# Designing an antibody Fv against an Enterococcus heavy metal-binding domain-containing protein

This site mixes small nonpolar side chains with interspersed positive and negative charges. A binder has to cover the nonpolar surface without stranding those charges or placing like against like. The target is a heavy metal-binding domain-containing protein from Enterococcus, possibly a single domain of it. Every structure and outcome here is a computational prediction, not a measurement.

Target sequence: MRRFDDKYDEGKEAARRMKEIILSTGNINRSYVVRDVIYVAEKFTVDLFDAEVNVDEAMDAAKVHLQEKAARYGADAVINCHFDHEHHTENGQTHSQIFAYGTVVQFIQSTIGG

Starting Fv: VH: QVQLQESGPGLVAPSQSLSITCTVSGFSLTSYDVNWVRQPPGKGLEWLGMISKDGNTYYNSALKSRLSISKDNSKSQVFLKMNSLHTDDTARYYCARSYDGVIDYWGQGTTLTVSS VL: DIVLTQSPASLSASVGETVTITCRASGNISIDFAWYQQKQGKSPQLLVYYILFLADGVPSRFSGSGSGTQYSLKINSLQPDDFGSYYCQHEEDGIPTFGGGTKLEIK

Folding the sequences together gives this model.
């Protein structure tokens, strides 16, 4: 039915489409329909404000996870994204979380008068 | 079941040549690429080269003057040859299958020691 | 040529902890990015491909992420079987390049 390697071909295309899903912390200048609100939580065992910690890596984990969930809707974008951070220390170990959420949208073609 | 198995000489003197055979099963060498990767003791992975499903060869630029990769599709075998061995070539040598750059199956590896 | 730099080179952690291993590329790379696990004395095994997809049999407590020059492997709730070395790898035109590795040890 399917070739042994179909998952790699399908995975590569899915990764490309996912990379193209737009994330915005505000609105977007396109017509769209709303499909859902999605949430992710990313947990870490570092203080995200430690000078040696690269916060871009932590943010990228949350962003990729949003894109992964949004891809299940055939989304073009996730708008009004919010990223919240929390941390605590337990037994001398810092634990951090990034909570991220946003509105999944699909773009629609603008109506043309004519 | 996809399997790759390396077979080589084990111990070789400096300046000699290495020949390692990778015997594969569970897939066709005309459908997948095969890579050679080595790992010196206690160190990381170093890609040596690849022979594509179509028979094209690609080599690590730092080593390409000493490397030759070939295959026999009908025998399901891939061959690595490396000339002018140094003690720095002491490592575990792996063959590994790939599809479109994804390396999904590895052999168990064979150890080469280059020593006088 | 793009160089992959992994950090940390070595990491100690306890069972049940969550760890993140990082891979930095010297230039932008595409989706052709993978992670490999190598347990002591064993061959490497594919863990994650195309940045975020888990190889067959890999538990969901593993996850990959990143874009551009920054890539990460996260392991939630470490198990005894997770200790070993981890390698990142990018591919360009069929040619792989490996990172230097991260050794994950029991604390």
């Amino acid at each position: 039915m399917r070739r042994f390697d179909d998952k790699y071909d399908e995975g590569k295309e899915a990764a490309r489409r996912m990379k193209e899903i737009i994330l915005s912390t505000g609105n977007i200048n396109r017509s769209y329909v709303v499909r859902d609100v999605i949430y992710v939580a990313e947990k870490f065992t570092v203080d995200l404000f430690d000078a040696e910690v690269n916060v871009d890596e932590a943010m990228d984990a949350a962003k990729v996870h949003l894109q992964e969930k949004a891809a299940r809707y055939g989304a073009d974008a996730v708008i009004n994204c919010h990223f919240d951070h929390e941390h605590h220390t337990e037994n001398g170990q810092t634990h951090s979380q990034i909570f991220a959420y946003g509105t999944v949208v699909q773009f629609i073609q603008s109506t043309i008068g004519g | 079941q996809v399997q790759l198995q390396e077979s080589g000489p084990g111990l070789v003197a400096p300046s000699q040549s290495l020949s390692i055979t990778c015997t594969v099963s569970g897939f066709s060498l005309t459908s997948y690429d095969v890579n050679w990767v080595r790992q010196p003791p206690g160190k990381g992975l170093e890609w040596l080269g690849m022979i594509s499903k179509d028979g094209n060869t690609y080599y690590n630029s730092a080593l390409k003057s000493r490397l030759s990769i070939s295959k026999d599709n009908s025998k399901s075998q891939v061959f690595l040859k490396m000339n002018s061995l140094h003690t720095d070539d002491t490592a575990r040598y792996y063959c590994a299958r790939s599809y479109d750059g994804v390396i999904d199956y590895w052999g168990q590896g064979t150890t080469l020691t280059v020593s006088s | 040529d793009i160089v992959l730099t992994q950090s940390p080179a070595s990491l100690s952690a306890s069972v049940g902890e969550t760890v993140t291993i990082t891979c930095r590329a010297s230039g932008n790379i595409s989706i052709d990015f993978a992670w490999y696990q190598q347990k002591q004395g064993k061959s490497p095994q594919l863990l994650v491909y195309y940045i975020l997809f888990l190889a067959d049999g890999v538990p969901s407590r593993f996850s990959g992420s990143g874009s551009g020059t920054q890539y990460s492997l996260k392991i939630n709730s470490l198990q005894p079987d997770d200790f070993g070395s981890y390698y990142c790898q990018h591919e360009e035109d069929g040619i792989p390049t490996f990172g230097g590795g991260t050794k994950l040890e029991i604390k």

Numbering runs sequentially along each chain, not by an antibody scheme. Residues given with a chain or mutation belong to the antibody, and their contact partners belong to the target.

## Step 1: light-chain Y50L

This CDR-L2 mutation is predicted to be neutral, so the starting design remains the current lead. Like tyrosine, leucine lies against the target's Tyr8, Gly11 and Lys12, suggesting that an aliphatic group can cover this patch. The pose shifts, and heavy-chain Asp100 replaces heavy-chain Asp104 as the hydrogen-bond partner of Tyr8.

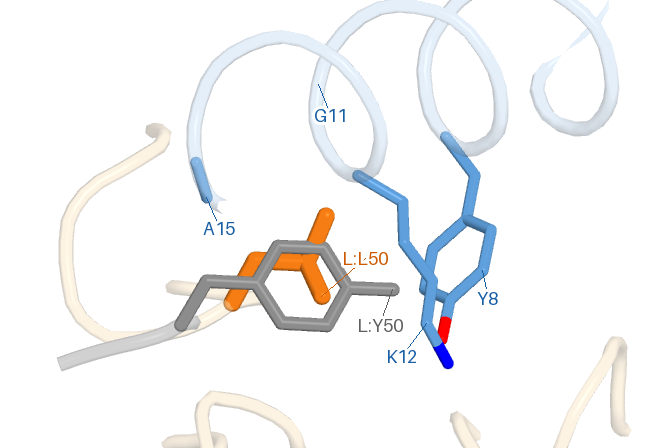
Light-chain Y50L beside target Tyr8, Gly11 and Lys12, with the old side chain gray, the new one orange and the target blue. Here and below, any dashes link polar atoms that lie close in one sampled model; the text goes by what most predictions agree on, which may be fewer bonds.

## Step 2: heavy-chain Y32W, light-chain D32N + Y49F + Y50R

The combination scores far below the current lead and is dropped. No reliable pose emerges. Plausibly, Asn32 forfeits the salt bridge to target Lys12 while Arg50 brings positive charge near that lysine, but the mutations cannot be separated.

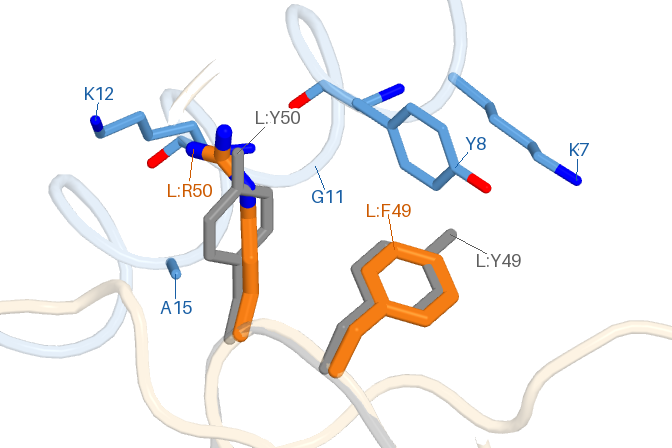
Light-chain Y49F + Y50R laid onto the earlier pose, near target Tyr8, Gly11 and Lys12.

## Step 3: light-chain I31V

Shortening this CDR-L1 residue is expected to enhance affinity, and the variant becomes the current lead. Isoleucine touches target Lys12, Ala15 and Arg16, whereas valine touches Ala15, Arg16 and Lys19. Light-chain Gly64 also gains a backbone hydrogen bond to His65. The smaller side chain may let the loop settle more comfortably against the helix.

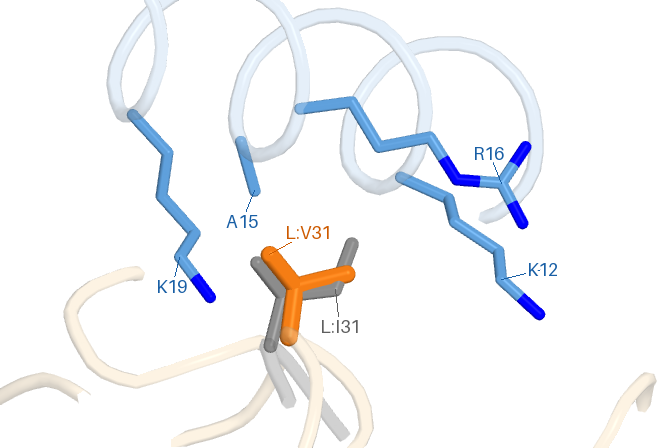
Light-chain I31V with target Lys12, Ala15, Arg16 and Lys19.

## Step 4: heavy-chain Y99E + D104T

This CDR-H3 pair is predicted to be strongly deleterious and is discarded. Its pose is uncertain. In the current lead, Tyr99 rests on target Asp5, Tyr8 and Asp9, and Asp104 hydrogen-bonds to Tyr8. Glutamate would probably be repelled by the aspartates, though the threonine may also contribute.

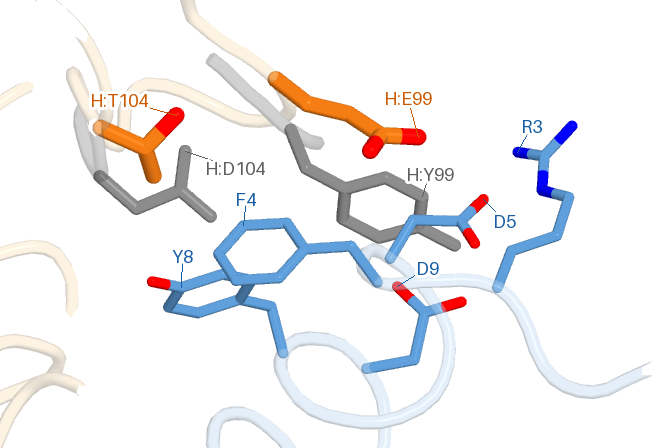
Heavy-chain Y99E + D104T near target Asp5, Tyr8 and Asp9.

## Step 5: heavy-chain Y32H, light-chain S30H + V31R + Y50I

The prediction is essentially unchanged, and the current lead stays. His32 preserves the hydrogen bond to target Asp5, and Ile50 covers the same patch as tyrosine. Neither His30 nor Arg31 holds a stable contact. The pose shifts much as in step 1, perhaps offsetting the loss of valine's packing.

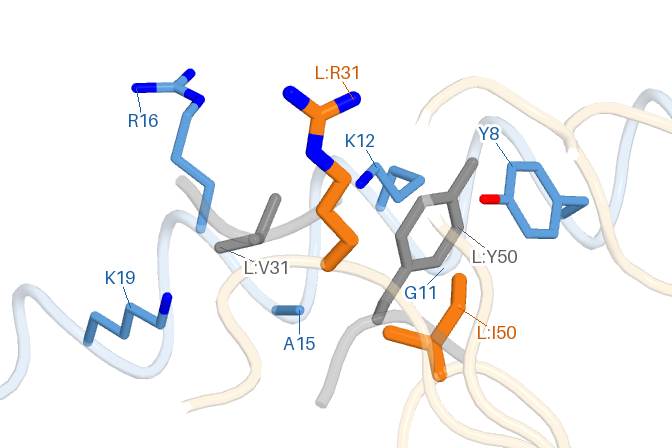
Light-chain V31R + Y50I with target Tyr8, Lys12, Ala15 and Arg16.

## Step 6: light-chain Y49V + Y50D

This variant comes out far behind in the prediction and is set aside. It cannot be placed reliably on the target. Both tyrosines normally press against target Tyr8, and a short valine and a charged aspartate probably cover that ring poorly.

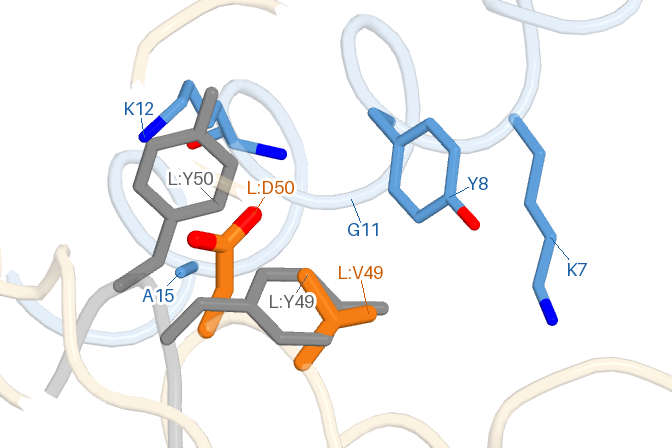
Light-chain Y49V + Y50D near target Tyr8, Gly11 and Lys12.

## Step 7: heavy-chain S31D + K53Y, light-chain S30D + L52Y

Together these are predicted to be beneficial, and all enter the current lead. The heavy-chain positions, previously without stable contacts, now engage the target's N-terminal loop: Asp31 hydrogen-bonds with Arg2 and the Arg3 backbone, and Tyr53 lies against Arg2.

On the light chain, Asp30 forms a salt bridge to Arg16 and a backbone hydrogen bond to Lys19, where serine only grazed Lys19. Tyr52 keeps leucine's contact with Met18 and trades Glu68 for Ala15 and Val64. Acids near arginines and broader nonpolar coverage both make chemical sense, but this step cannot divide the credit.

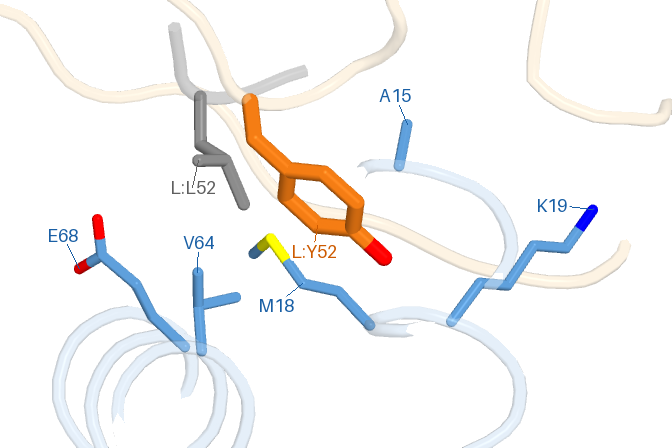
Light-chain L52Y among target Ala15, Met18, Val64 and Glu68.

## Step 8: heavy-chain Y32R + Y53E + Y99M, light-chain I29W

This set is expected to reduce affinity and is not kept. Arg32 loses tyrosine's hydrogen bond to target Asp5, Glu53 leaves Arg2, and Met99 holds none of Tyr99's contacts. Heavy-chain Asp31 loses its hydrogen bonds too. Trp29 retains the backbone bond to Lys19, so the cost probably lies in the heavy chain.

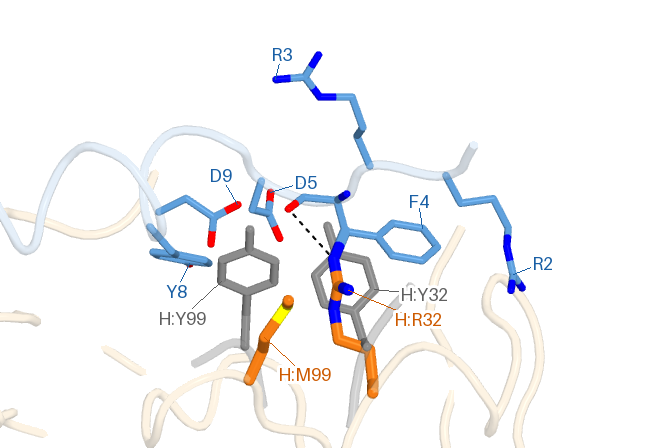
Heavy-chain Y32R + Y99M near target Arg2, Asp5, Tyr8 and Asp9.

## Step 9: heavy-chain T30D + D31E, light-chain D30Q + F53W

The variant scores level with the current lead, which is retained. Trp53 adds contact with target Met18 and a hydrogen bond to the Gly11 backbone. Meanwhile Gln30 gives up the Arg16 salt bridge, Glu31 loses aspartate's hydrogen bonds, and heavy-chain position 30 still only brushes Arg2. Gains and losses may cancel.

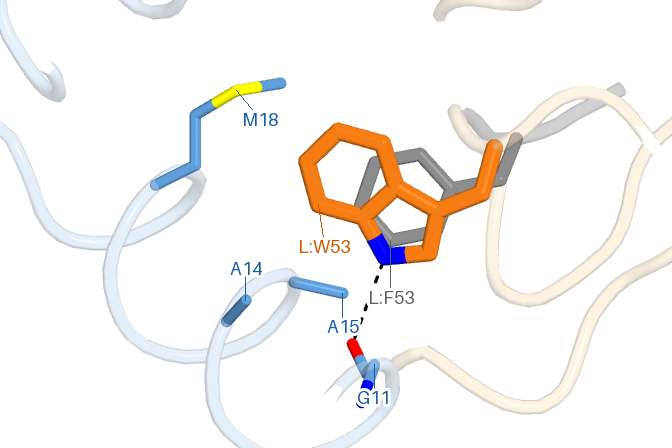
Light-chain F53W with target Gly11, Ala14, Ala15 and Met18.

## Step 10: heavy-chain S98A, light-chain F53M

This design is predicted to bind better and becomes the current lead. Met53 keeps phenylalanine's contacts with target Ala14 and Ala15 but leaves Gly11, while position 98 has no stable contact before or after. The contacts do not explain the gain, which could come from either mutation.

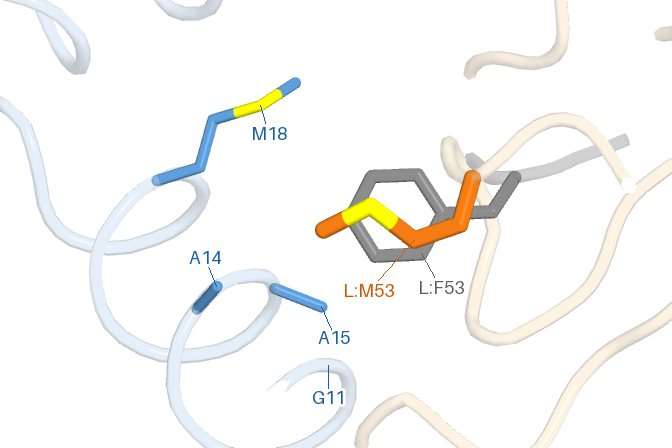
Light-chain F53M with target Gly11, Ala14 and Ala15.

## Step 11: light-chain Y52L + M53F

Restoring these starting CDR-L2 residues is predicted to be deleterious, and the current lead stands. Phe53 adds target Gly11 and Met18 to methionine's contacts, but Leu52 loses Ala15 and Lys19. The extra packing at one position evidently does not rescue the pair.

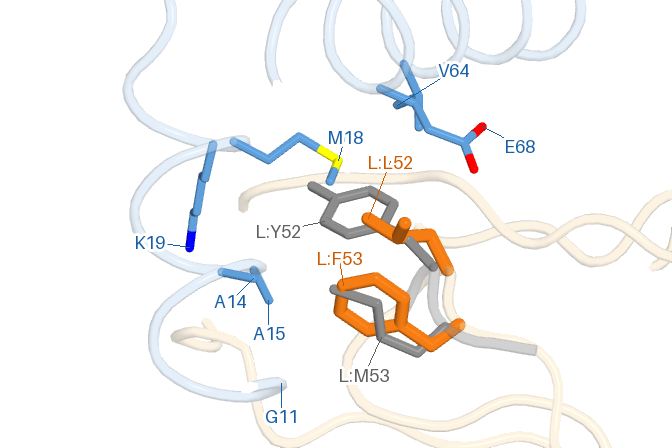
Light-chain Y52L + M53F near target Ala15, Met18, Lys19 and Val64.

## Step 12: heavy-chain D100L + V102T, light-chain Y49M + D56W

These mutations are expected to reduce affinity sharply and are dropped. Leu100 removes a like-charge approach to target Asp9 but also the salt bridge to Arg2, and Trp56 abandons the salt bridge to Lys7. Thr102 and Met49 still touch Tyr8, so the lost charge pairs are a plausible cause.

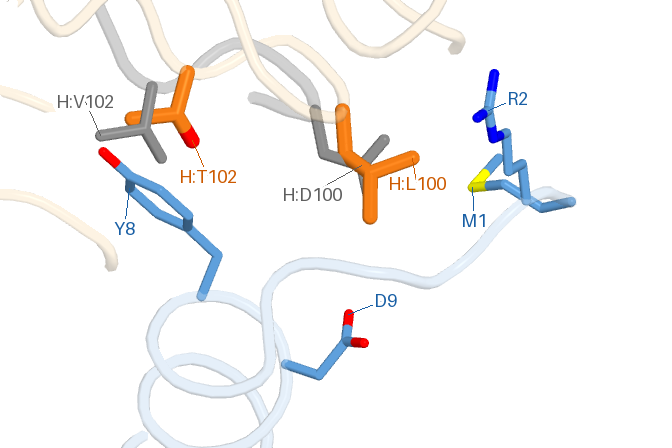
Heavy-chain D100L + V102T near target Arg2, Tyr8 and Asp9.

## Step 13: light-chain Y52L

Alone, this reversion scores below the current lead, so tyrosine stays. Leucine keeps target Met18 and Val64 but misses Ala15 and Lys19, and heavy-chain Asp100 switches its salt bridge from Arg2 to Lys12. The larger ring seems to span this helical surface better, which could also account for step 11.

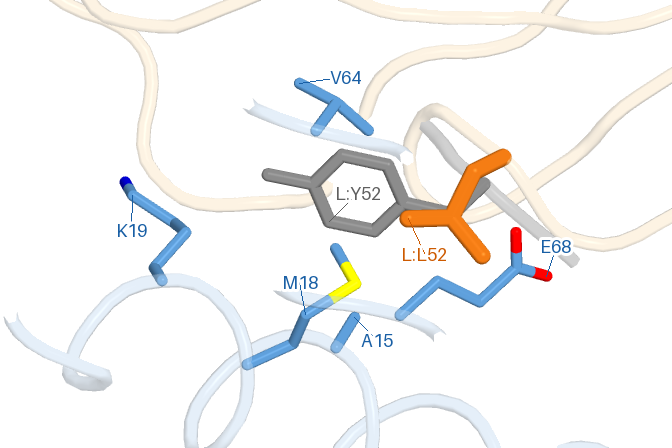
Light-chain Y52L among target Ala15, Met18, Lys19 and Val64.

## Step 14: heavy-chain Y99I, light-chain Y52L

The pair is predicted to bind much worse and is discarded. Ile99 still packs against target Phe4, Asp5 and Tyr8, but lacks tyrosine's hydrogen bonds to Asp9 and the Asp5 backbone. Leu52 retains only Met18. The drop exceeds that of Y52L alone, suggesting that nonpolar packing is insufficient at position 99.

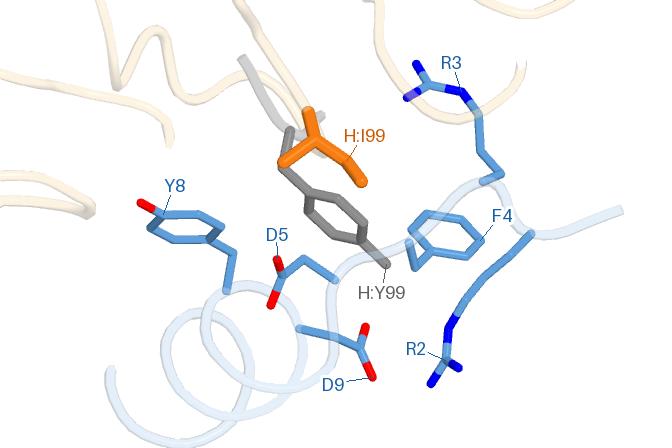
Heavy-chain Y99I with target Phe4, Asp5, Tyr8 and Asp9.

## Step 15: heavy-chain Y32Q + Y53W + D104Y, light-chain Y50F

This combination falls far behind in the prediction and is not adopted. Gln32 loses target Asp5, while Tyr104 and Phe50 still touch Tyr8 but no longer hydrogen-bond to it. Trp53 stays against Arg2. The lost hydrogen bonds may add up, although earlier neutral results with leucine and isoleucine argue against blaming the position 50 hydroxyl alone.

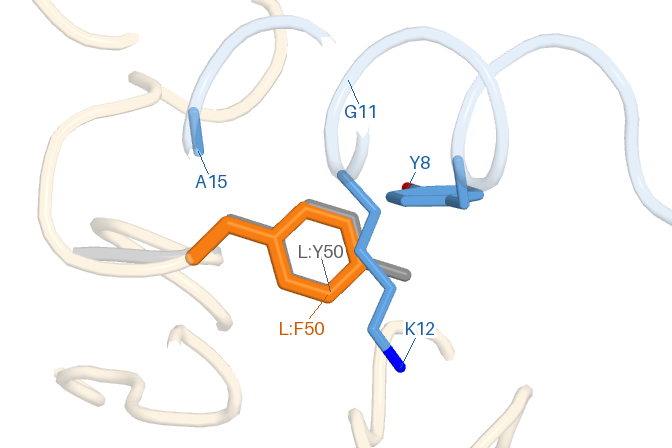
Light-chain Y50F beside target Tyr8, Gly11 and Lys12.

## Step 16: light-chain Y50R

By itself, this mutation scores far below the current lead and is dropped. Arginine keeps the hydrogen bond to the target's Tyr8 backbone but loses packing against that residue and sits close to Lys12. Charge repulsion and poorer coverage are the likely costs, and may also underlie step 2.

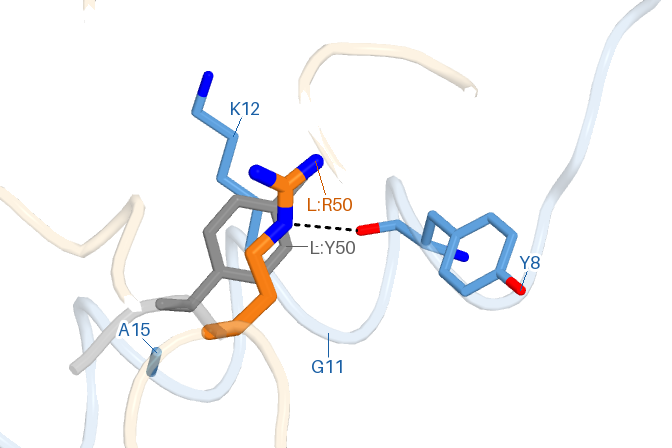
Light-chain Y50R beside target Tyr8, Gly11 and Lys12.

## Step 17: heavy-chain D31S, light-chain Y52F

This variant is predicted to bind worse, leaving the current lead in place. Ser31 loses aspartate's hydrogen bond to the target's Arg3 backbone and only skims that loop. Phe52 keeps all of tyrosine's contacts, which points toward D31S, though a role for the hydroxyl cannot be excluded.

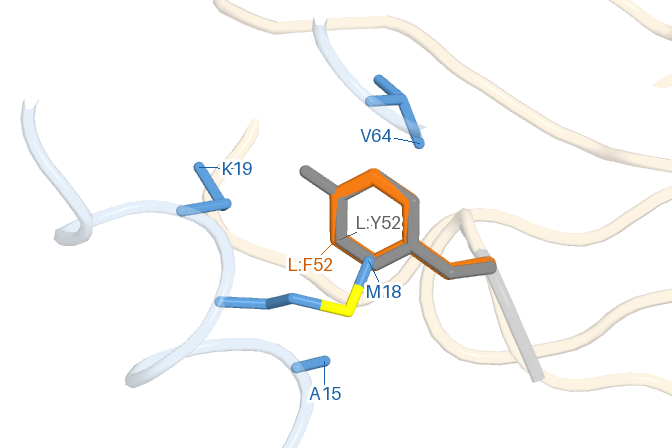
Light-chain Y52F among target Ala15, Met18, Lys19 and Val64.

## The resulting design

The best design overall comes from step 10 and carries heavy-chain S31D + K53Y + S98A and light-chain S30D + I31V + L52Y + F53M. It scores far above the start, with a confidently predicted interface.

Final Fv: VH: QVQLQESGPGLVAPSQSLSITCTVSGFSLTDYDVNWVRQPPGKGLEWLGMISYDGNTYYNSALKSRLSISKDNSKSQVFLKMNSLHTDDTARYYCARAYDGVIDYWGQGTTLTVSS VL: DIVLTQSPASLSASVGETVTITCRASGNIDVDFAWYQQKQGKSPQLLVYYIYMLADGVPSRFSGSGSGTQYSLKINSLQPDDFGSYYCQHEEDGIPTFGGGTKLEIK

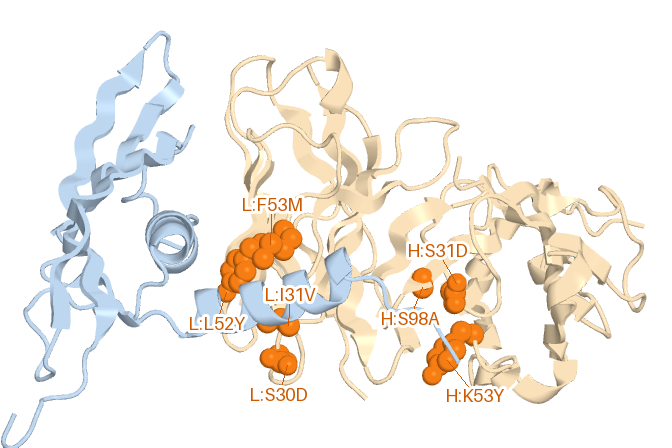
The final complex, with the target pale blue, the binder pale orange and side chains that differ from the start as orange spheres.

## What this target wants from a binder

The predictions favor close packing around target Tyr8, supplied by light-chain Tyr49 and Tyr50 and heavy-chain Tyr99, Val102 and Asp104. Heavy-chain position 99 appears to need a ring that also hydrogen-bonds, since every variant replacing its tyrosine falls behind. Light-chain position 50 tolerates leucine or isoleucine, but arginine should be avoided, and aspartate looks doubtful.

Farther along the helix, around target Ala15 and Met18, the models prefer light-chain valine over isoleucine at 31 and tyrosine over leucine at 52. Light-chain Met53 is supported only together with heavy-chain Ala98.

The favored design meets the target's basic residues with aspartates: heavy-chain 31 and 100 at Arg3 and Arg2, and light-chain 30, 32 and 56 at Arg16, Lys12 and Lys7. Heavy-chain Tyr32 and Tyr53 also hold the N-terminal loop. Most of these were changed only in groups, so their individual worth is uncertain. Overall, the predictions favor keeping these polar contacts rather than trading them for hydrophobic bulk.